# Side-chain swaps in a minibinder against RecQ-mediated genome instability protein 2

The target was RecQ-mediated genome instability protein 2 from Aspidochirotida, possibly a single domain of it.

Target sequence: MAPGNVEKLSAPARKIFVDQLKHCSMQKSSDQDGTKADSGGDAKYHWMWQINPGKEDLRVQLDMVWIQGTVLECFPDAVVVHDGTGKVRGELYDVKKSKKCSPDETLVTKGSYVLLVGTILSVGEIPAIRALKCSELKDPDVHKELWQSEVLHQQRFVSR

Starting binder: MDDEEIKRIIKLLRKKAEELKEIYPPMKEEIEKILEQMKKSPSEEQVDKQFSLIQELESYIIFNYDDD

A model of the two together, with the target as the first chain:
């Protein structure tokens, strides 16, 4: 095994459908082994995704999520994307800062097919993601046709 | 998954791998090895392995390749 590939993928983003984000809930991260530290070791919160609704033992901690879909609305600091299962809002402040974009610059176009990778901010009626990556995909038909299979393929390995 | 679906998925994975090869030339040889393995007699288990390899490679490229 190539050591760089494994190490560089140690924190992969989880491919997921927008509809599945609604089955996520924020939980308090347990301190490891009860070594709760009062000295700045504040309890951290993380998102847990319930893979099969109705089976509470099948939950996975989510760090970063990966969404792909079509842009419905674009704003200077945000994008609304629909992946066929629902709408998600991507907050683009970090992406624009990383690319050193002007505040008024729009990163993507309405109707384009994009990937959106980042951390979950909220899971209300329209979930919100703090985006770390937002890119237009240049061959959208291929990506659209594969997306469902890619998400489901990763779910098979999570649940097994 | 029946044979038609396996062939369809393989065809789409090949197209995605070709795109990744363009995006990240340093992995060209490794991607071409994956593409050659996709030409062998496909099975559901083989498709799962190639799916995993392509997705791992894609994640690596997206998170580590910074071309501005």
């Amino acid at each position: 095994m190539a050591p760089g590939n494994v190490e560089k993928l140690s924190a992969p983003a989880r491919k997921i459908f927008v509809d599945q984000l609604k089955h996520c809930s924020m939980q308090k991260s347990s301190d490891q082994d009860g070594t709760k530290a009062d000295s700045g070791g504040d309890a951290k919160y993380h998102w847990m995704w319930q893979i099969n609704p109705g089976k509470e033992d099948l939950r996975v901690q989510l760090d970063m999520v990966w969404i792909q879909g079509t842009v419905l609305e674009c704003f200077p600091d945000a994008v609304v994307v629909h992946d066929g299962t629902g709408k998600v809002r991507g907050e683009l402040y970090d992406v624009k800062k990383s690319k050193k974009c002007s505040p008024d610059e729009t990163l993507v176009t309405k109707g384009s097919y994009v990937l959106l990778v980042g951390t979950i901010l909220s899971v209300g009626e329209i979930p919100a993601i703090r985006a770390l990556k937002c890119s237009e995909l240049k061959d959208p038909d291929v990506h659209k046709e594969l997306w469902q299979s890619e998400v489901l393929h990763q779910q098979r390995f999570v649940s097994r | 998954m029946d044979d038609e679906e396996i062939k369809r998925i393989i065809k789409l994975l090949r197209k995605k791998a070709e795109e990744l090869k363009e995006i990240y030339p340093p992995m060209k040889e490794e991607i071409e090895k994956i593409l050659e393995q996709m030409k062998k007699s496909p099975s559901e288990e083989q498709v799962d392995k190639q799916f995993s390899l392509i997705q791992e490679l894609e994640s690596y490229i997206i998170f580590n390749y910074d071309d501005d």

Every structure and effect on binding described here was computed, not measured.

## Helices 1 and 3 of the binder

It seemed that E19I+Q55I, placed in the starting parent sequence, was inconsequential for predicted binding. Binder Glu19 had hydrogen-bonded to target His143, and binder Gln55 to target Lys15, His153 and Gln154. Ile19 instead lay against target Asp139 and Val142, and Ile55 against His153. New packing may have offset the lost bonds, but neither swap was kept.

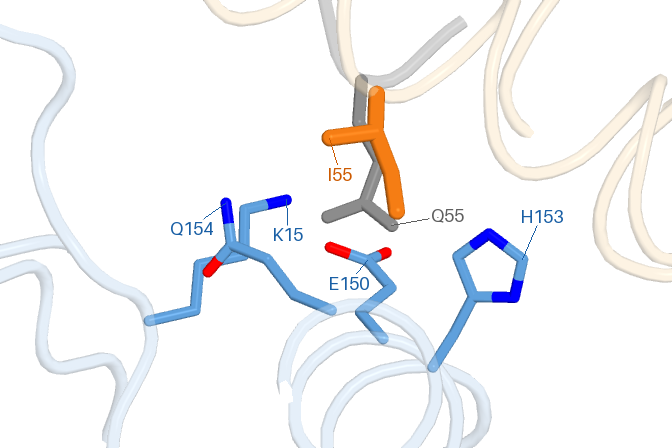
Q55I beside target Lys15, Glu150, His153 and Gln154, with the old side chain gray, the new one orange and target residues blue. These views use one predicted model apiece and draw its polar contacts as dashes; some don't hold up in repeat predictions, and the text doesn't count them.

L12Y+Q55T was flagged for a large predicted affinity loss. Binder Leu12 had nestled among target Val142, Glu145 and Leu146. Tyrosine may have been too bulky there, or threonine too short to replace glutamine, but the variant could not be placed reliably enough to tell.

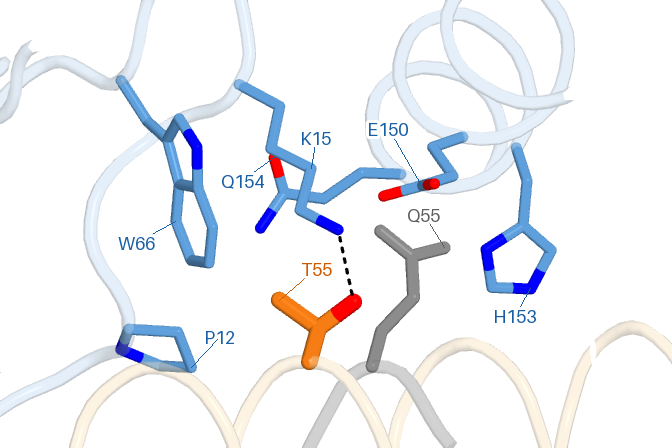
Q55T with target Lys15, Glu150, His153 and Gln154.

Bearing Y60H+N64H, the binder was predicted to bind with about unchanged strength. Neither helix 3 position touched the target consistently, before or after, which probably explained the indifference.

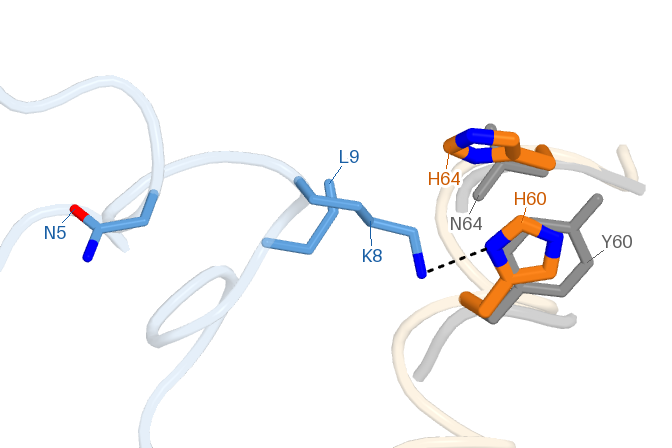
Y60H+N64H with target Asn5, Lys8 and Leu9.

With L13F+F51L, the modelled complex seemed more loosely bound. Binder Phe13 kept leucine's contact with target Leu146 and added Glu150. Binder Phe51 had covered target Ser149, Glu150 and His153, whereas Leu51 met only His153. The ring had effectively moved from helix 3 to helix 1, where it may have fitted less well, though neither swap was tested alone.

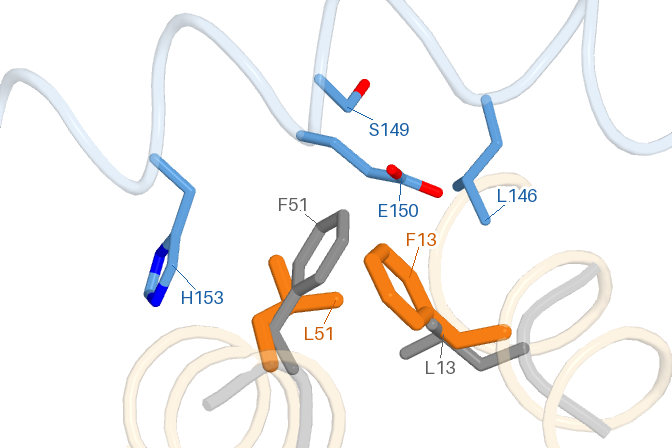
L13F+F51L with target Leu146, Ser149, Glu150 and His153.

## Around target Lys15, Trp66 and Glu150

The D48N+E58R variant was predicted to be a far worse binder than the parent sequence. Binder Asp48 had formed a salt bridge with target Arg156, and binder Glu58 another with target Lys15. No dependable arrangement emerged, but removing both acids and putting a positive charge near a lysine plausibly spoiled the charge pairing.

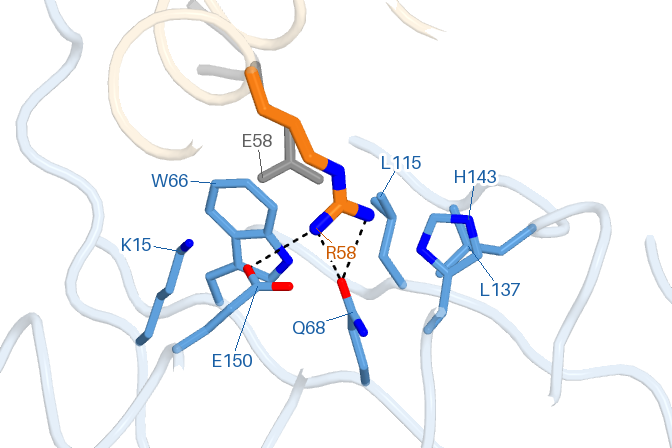
E58R with target Lys15, Trp66 and Glu150.

For K16E+E58D, the computed verdict was a severely impaired binder. Binder Lys16 had paired with target Glu150 while lying along His143 and Leu146. Reversing its charge could have turned attraction into repulsion, while Asp58 shortened the acid facing target Lys15. The new geometry was too uncertain to check either effect.

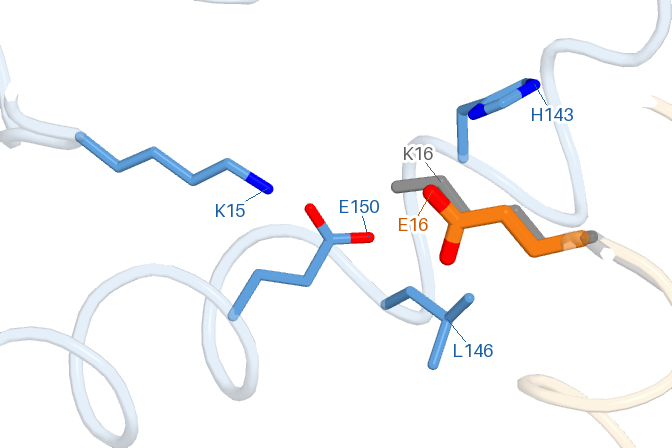
K16E with target Lys15, His143, Leu146 and Glu150.

Placed in the parent sequence, E19D+E58Q appeared highly unfavorable to predicted binding. The binder's shorter Asp19 lost the hydrogen bond to target His143. Its Gln58 stayed against target Trp66 but offered Lys15 a neutral hydrogen bond in place of a salt bridge. Binder Gln55 also let go of target Gln154, so several polar losses may have added up.

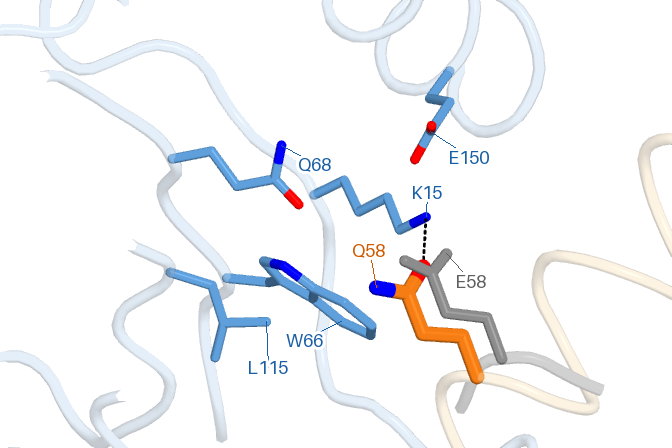
E58Q with target Lys15, Trp66, Leu115 and Glu150.

The flag on I9V+E58Q was a predicted drop in affinity. Binder Ile9 had only grazed target Leu146 and Ser149, and valine made no lasting contact. Binder Gln58 kept only target Trp66, and the bond from binder Gln55 to target Gln154 vanished again. The missing charge at 58 was a reasonable suspect in both glutamine variants.

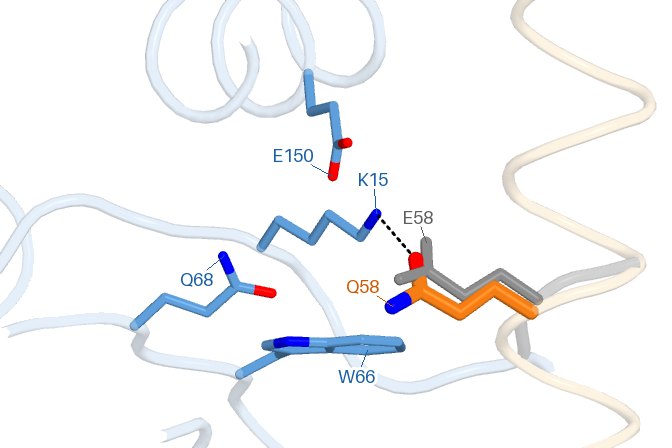
E58Q with target Lys15, Trp66, Gln68 and Glu150.

Carrying L13I+E58V, the binder was expected to bind much less strongly. Its Ile13 met target Leu146 as leucine had, and its Val58 still touched target Trp66, but the salt bridge to Lys15 was gone. Binder Glu19 gained contacts with target Lys138, apparently too little to compensate.

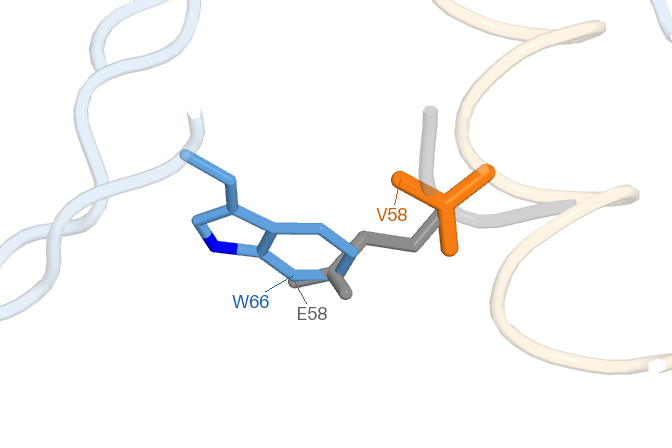
E58V beside target Trp66, with the old binder laid onto the new pose.

With E30N+E58W, the predicted complex looked looser. Binder position 30, on helix 2, engaged nothing steadily either way. Binder Trp58 lay against target Trp66 and His143 but could not bridge to Lys15, and binder Gln55 lost its bonds to target Lys15 and Gln154. Extra aromatic surface seemed a poor trade for that polar network.

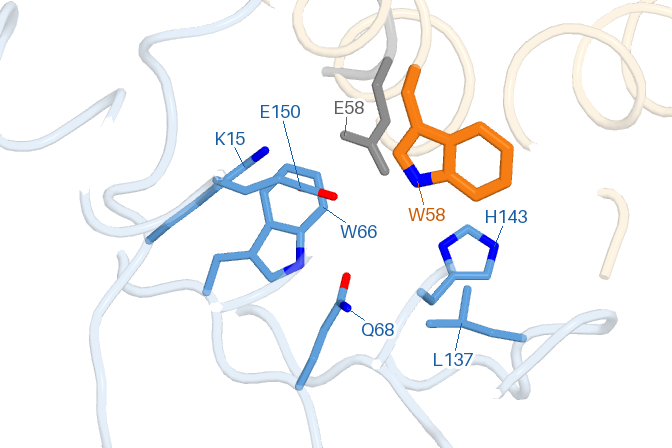
E58W with target Lys15, Trp66, His143 and Glu150.

## The hydrophobic contacts of helix 3

The S52T+I62L variant was a better predicted binder than the parent sequence, which until then had remained the starting design. Like isoleucine, binder Leu62 rested on target Trp66 and Leu115 and made a backbone hydrogen bond with Lys133, but it also packed against that lysine. Leucine branches farther from the backbone and favors helices, either of which may have helped. Binder Thr52 only brushed target His153 in this model, although its contribution could not be separated. Both swaps were carried forward.

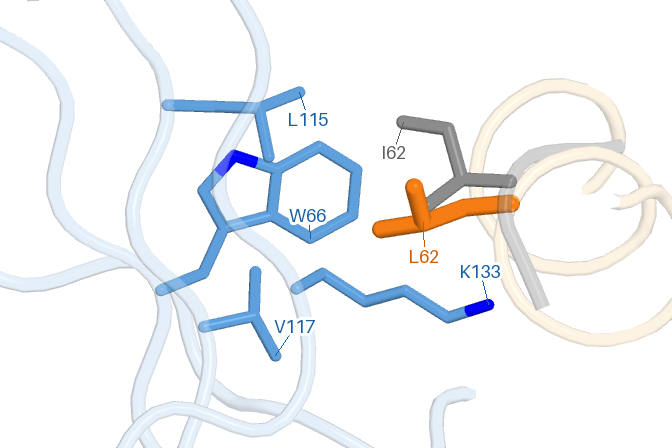
I62L with target Trp66, Leu115, Val117 and Lys133.

For F51L+D68N, the computed verdict was a greatly improved binder, and both swaps joined the parent sequence. Binder Phe51 had touched target Leu146, Ser149, Glu150 and His153, while Leu51 kept only Glu150 and His153. The binder's terminal residue 68 had no stable partner in either form. These contacts did not explain the gain. F51L had earlier lost ground alongside L13F, so a swap from a losing pair can deserve another look in a different background.

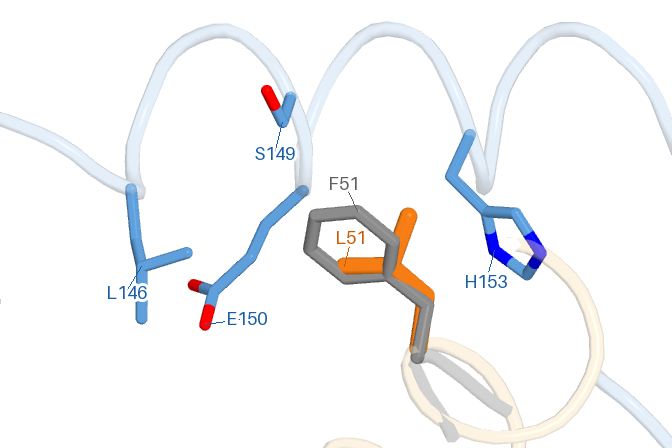
F51L with target Leu146, Ser149, Glu150 and His153.

## The polar contacts and their neighbors

In this parent sequence, E19I+E56V seemed to matter little for predicted binding. Binder Ile19 again traded the hydrogen bond with target His143 for packing against Asp139 and Val142. Binder Val56 reached target Val6 and Leu9, where glutamate had held nothing, while binder Glu22 lost its salt bridge to target Lys138. Gains and losses may have cancelled.

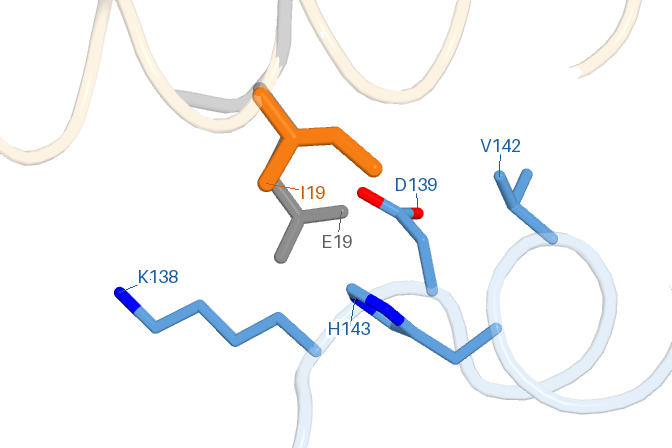
E19I with target Lys138, Asp139, Val142 and His143.

Q55L+E58D drew a flag for lower predicted affinity. Binder Asp58 preserved the salt bridge to target Lys15 and the contact with Trp66. Binder Leu55 sat among target Lys15, Glu150, His153 and Gln154 without glutamine's hydrogen bonds, and covering polar groups without satisfying them may have been costly. Binder Leu62 also lost its backbone bond with target Lys133.

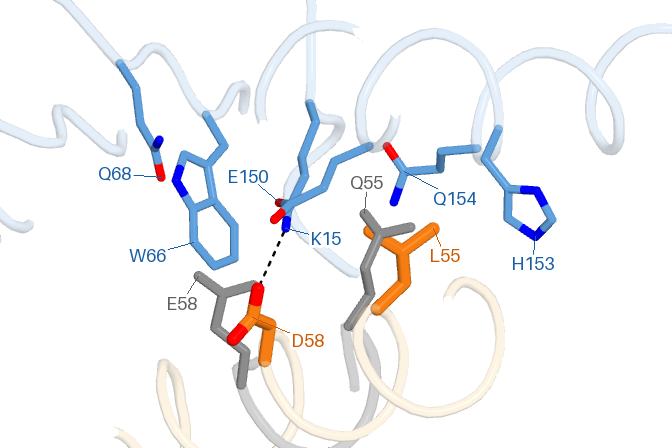
Q55L+E58D with target Lys15, Trp66, Glu150, His153 and Gln154.

Bearing E58D+S59Q, the binder held the target about as strongly in the prediction. Its Asp58 again paired with target Lys15. Binder Ser59 had only skimmed target Pro12 and Trp66, whereas Gln59 leaned on Pro12 and hydrogen-bonded to the backbone of target Ala13. The shorter acid thus looked tolerable, though Gln59 could have masked a cost.

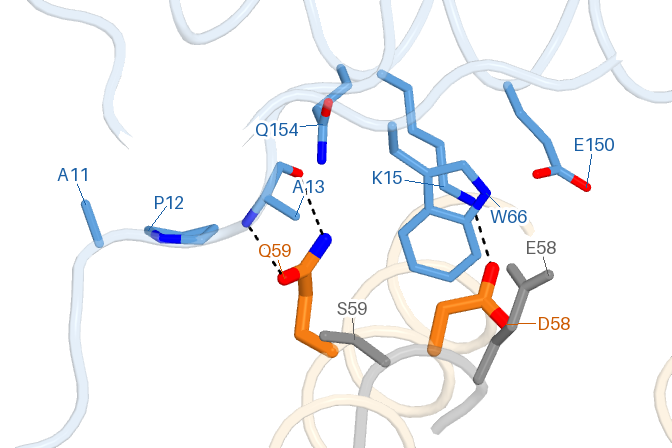
E58D+S59Q with target Pro12, Ala13, Lys15 and Trp66.

With E30F+F63L, the modelled complex seemed about as tightly bound. Binder Phe63 had spread across target Pro12, Ala13, Met64, Val117 and Lys133. Leu63 touched only Val117 and Trp66, the latter vacated by binder Leu62, while binder Phe30 found a new contact with target Ala2. Perhaps a smaller hydrophobe sufficed at 63, or Phe30 made up the difference.

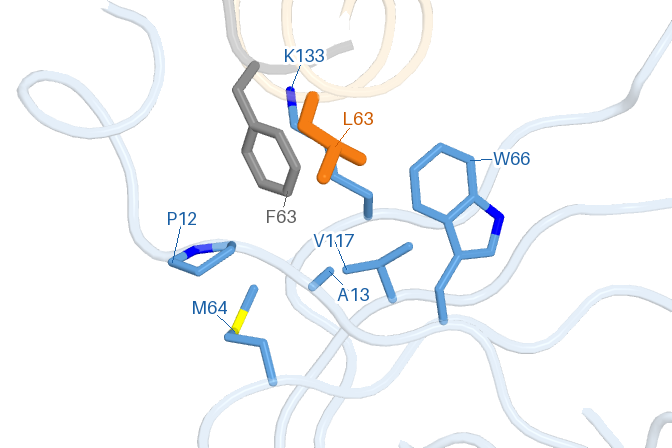
F63L with target Pro12, Ala13, Met64, Trp66, Val117 and Lys133.

The K16A+Q55S variant was computed to be a far worse binder than the parent sequence. Binder Ala16 gave up the salt bridge to target Glu150 and hardly reached Val142, His143 or Leu146. Binder Ser55 lost glutamine's hydrogen bonds and only grazed target Lys15 and Gln154. Shortening both side chains probably left this polar patch without partners from either position.

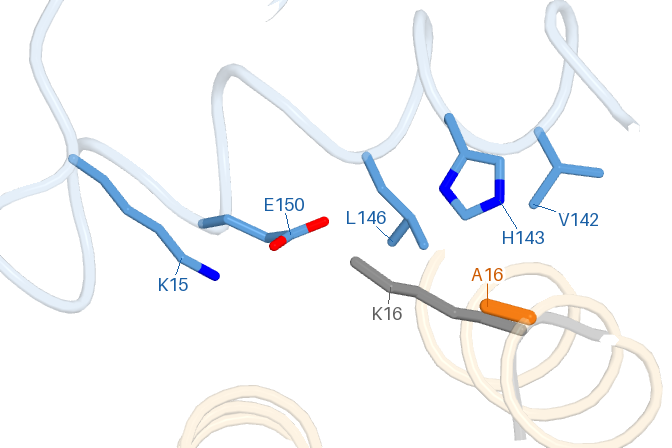
K16A with target Val142, His143, Leu146 and Glu150.

For E19D+E58R, the predicted verdict was a heavily impaired binder. The swaps shortened the side chain bonded to target His143 and reversed the charge facing target Lys15. No trustworthy placement was found, so repulsion remained an inference, albeit one consistent with the earlier arginine variant.

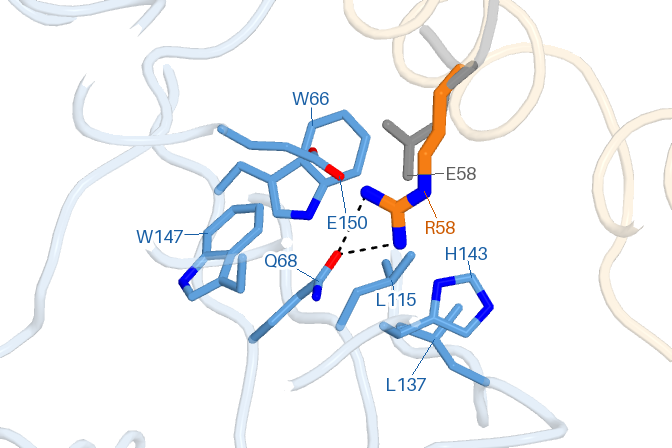
E58R with target Trp66, Gln68, His143 and Glu150.

D48E+N68S appeared to leave predicted binding about where it was. Binder Glu48 kept aspartate's salt bridge to target Arg156 and its backbone hydrogen bond with His153, while binder residue 68 stayed unengaged. Either acid seemed able to serve at 48, and the parent sequence was retained.

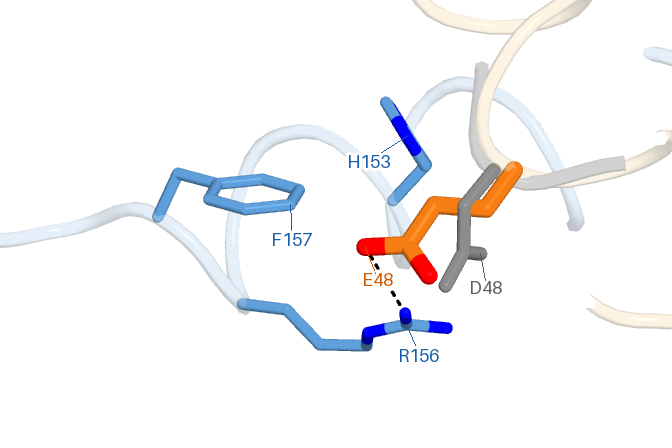
D48E with target His153, Arg156 and Phe157.

## The whole interface

The best design carried F51L+S52T+I62L+D68N. Its interface was confidently modelled, and it was predicted to bind far better than the starting binder.

Final sequence: MDDEEIKRIIKLLRKKAEELKEIYPPMKEEIEKILEQMKKSPSEEQVDKQLTLIQELESYILFNYDDN

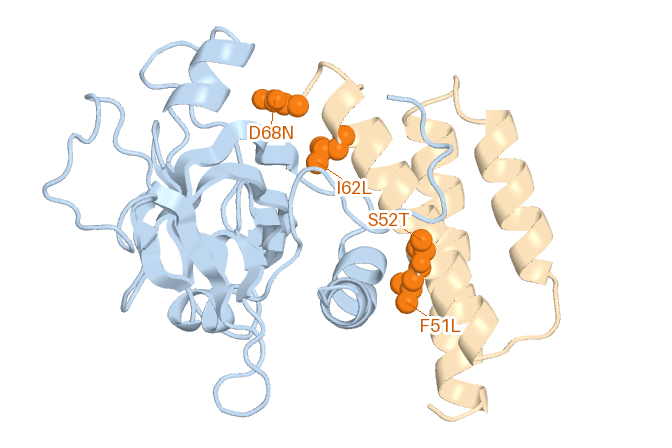
The final complex, with the target pale blue, the binder pale orange and side chains that differ from the start as orange spheres.

The predictions favored a binder that presented helices 1 and 3, combining matched charges with hydrophobic packing. The most consistent preference was for an acid at binder position 58, facing target Lys15: every variant without one fared worse, although each carried a second swap. The best design also kept Lys16 opposite target Glu150, an acid at 48 opposite target Arg156, and Gln55 bonded to target Lys15, His153 and Gln154.

For packing, the predictions favored leucines at binder positions 12 and 13 around target Leu146, at 51 against target Glu150 and His153, and at 62 against target Trp66, Leu115 and Lys133. Leu51 shared its credit with Asn68, and Leu62 with Thr52, which hydrogen-bonded to target His153 in the final model. In the pairs tried, binder position 63 accepted phenylalanine or leucine near target Val117, and position 19 accepted glutamate or isoleucine.

The predictions disfavored variants that neutralized or reversed the binder's charges at 16 or 58, put aromatic rings at 12 or 13, or shortened 19 to aspartate. Variants with serine, threonine or leucine at 55 also lost ground, although one with isoleucine did not. All these preferences came from paired swaps, so they were firmest where several variants agreed.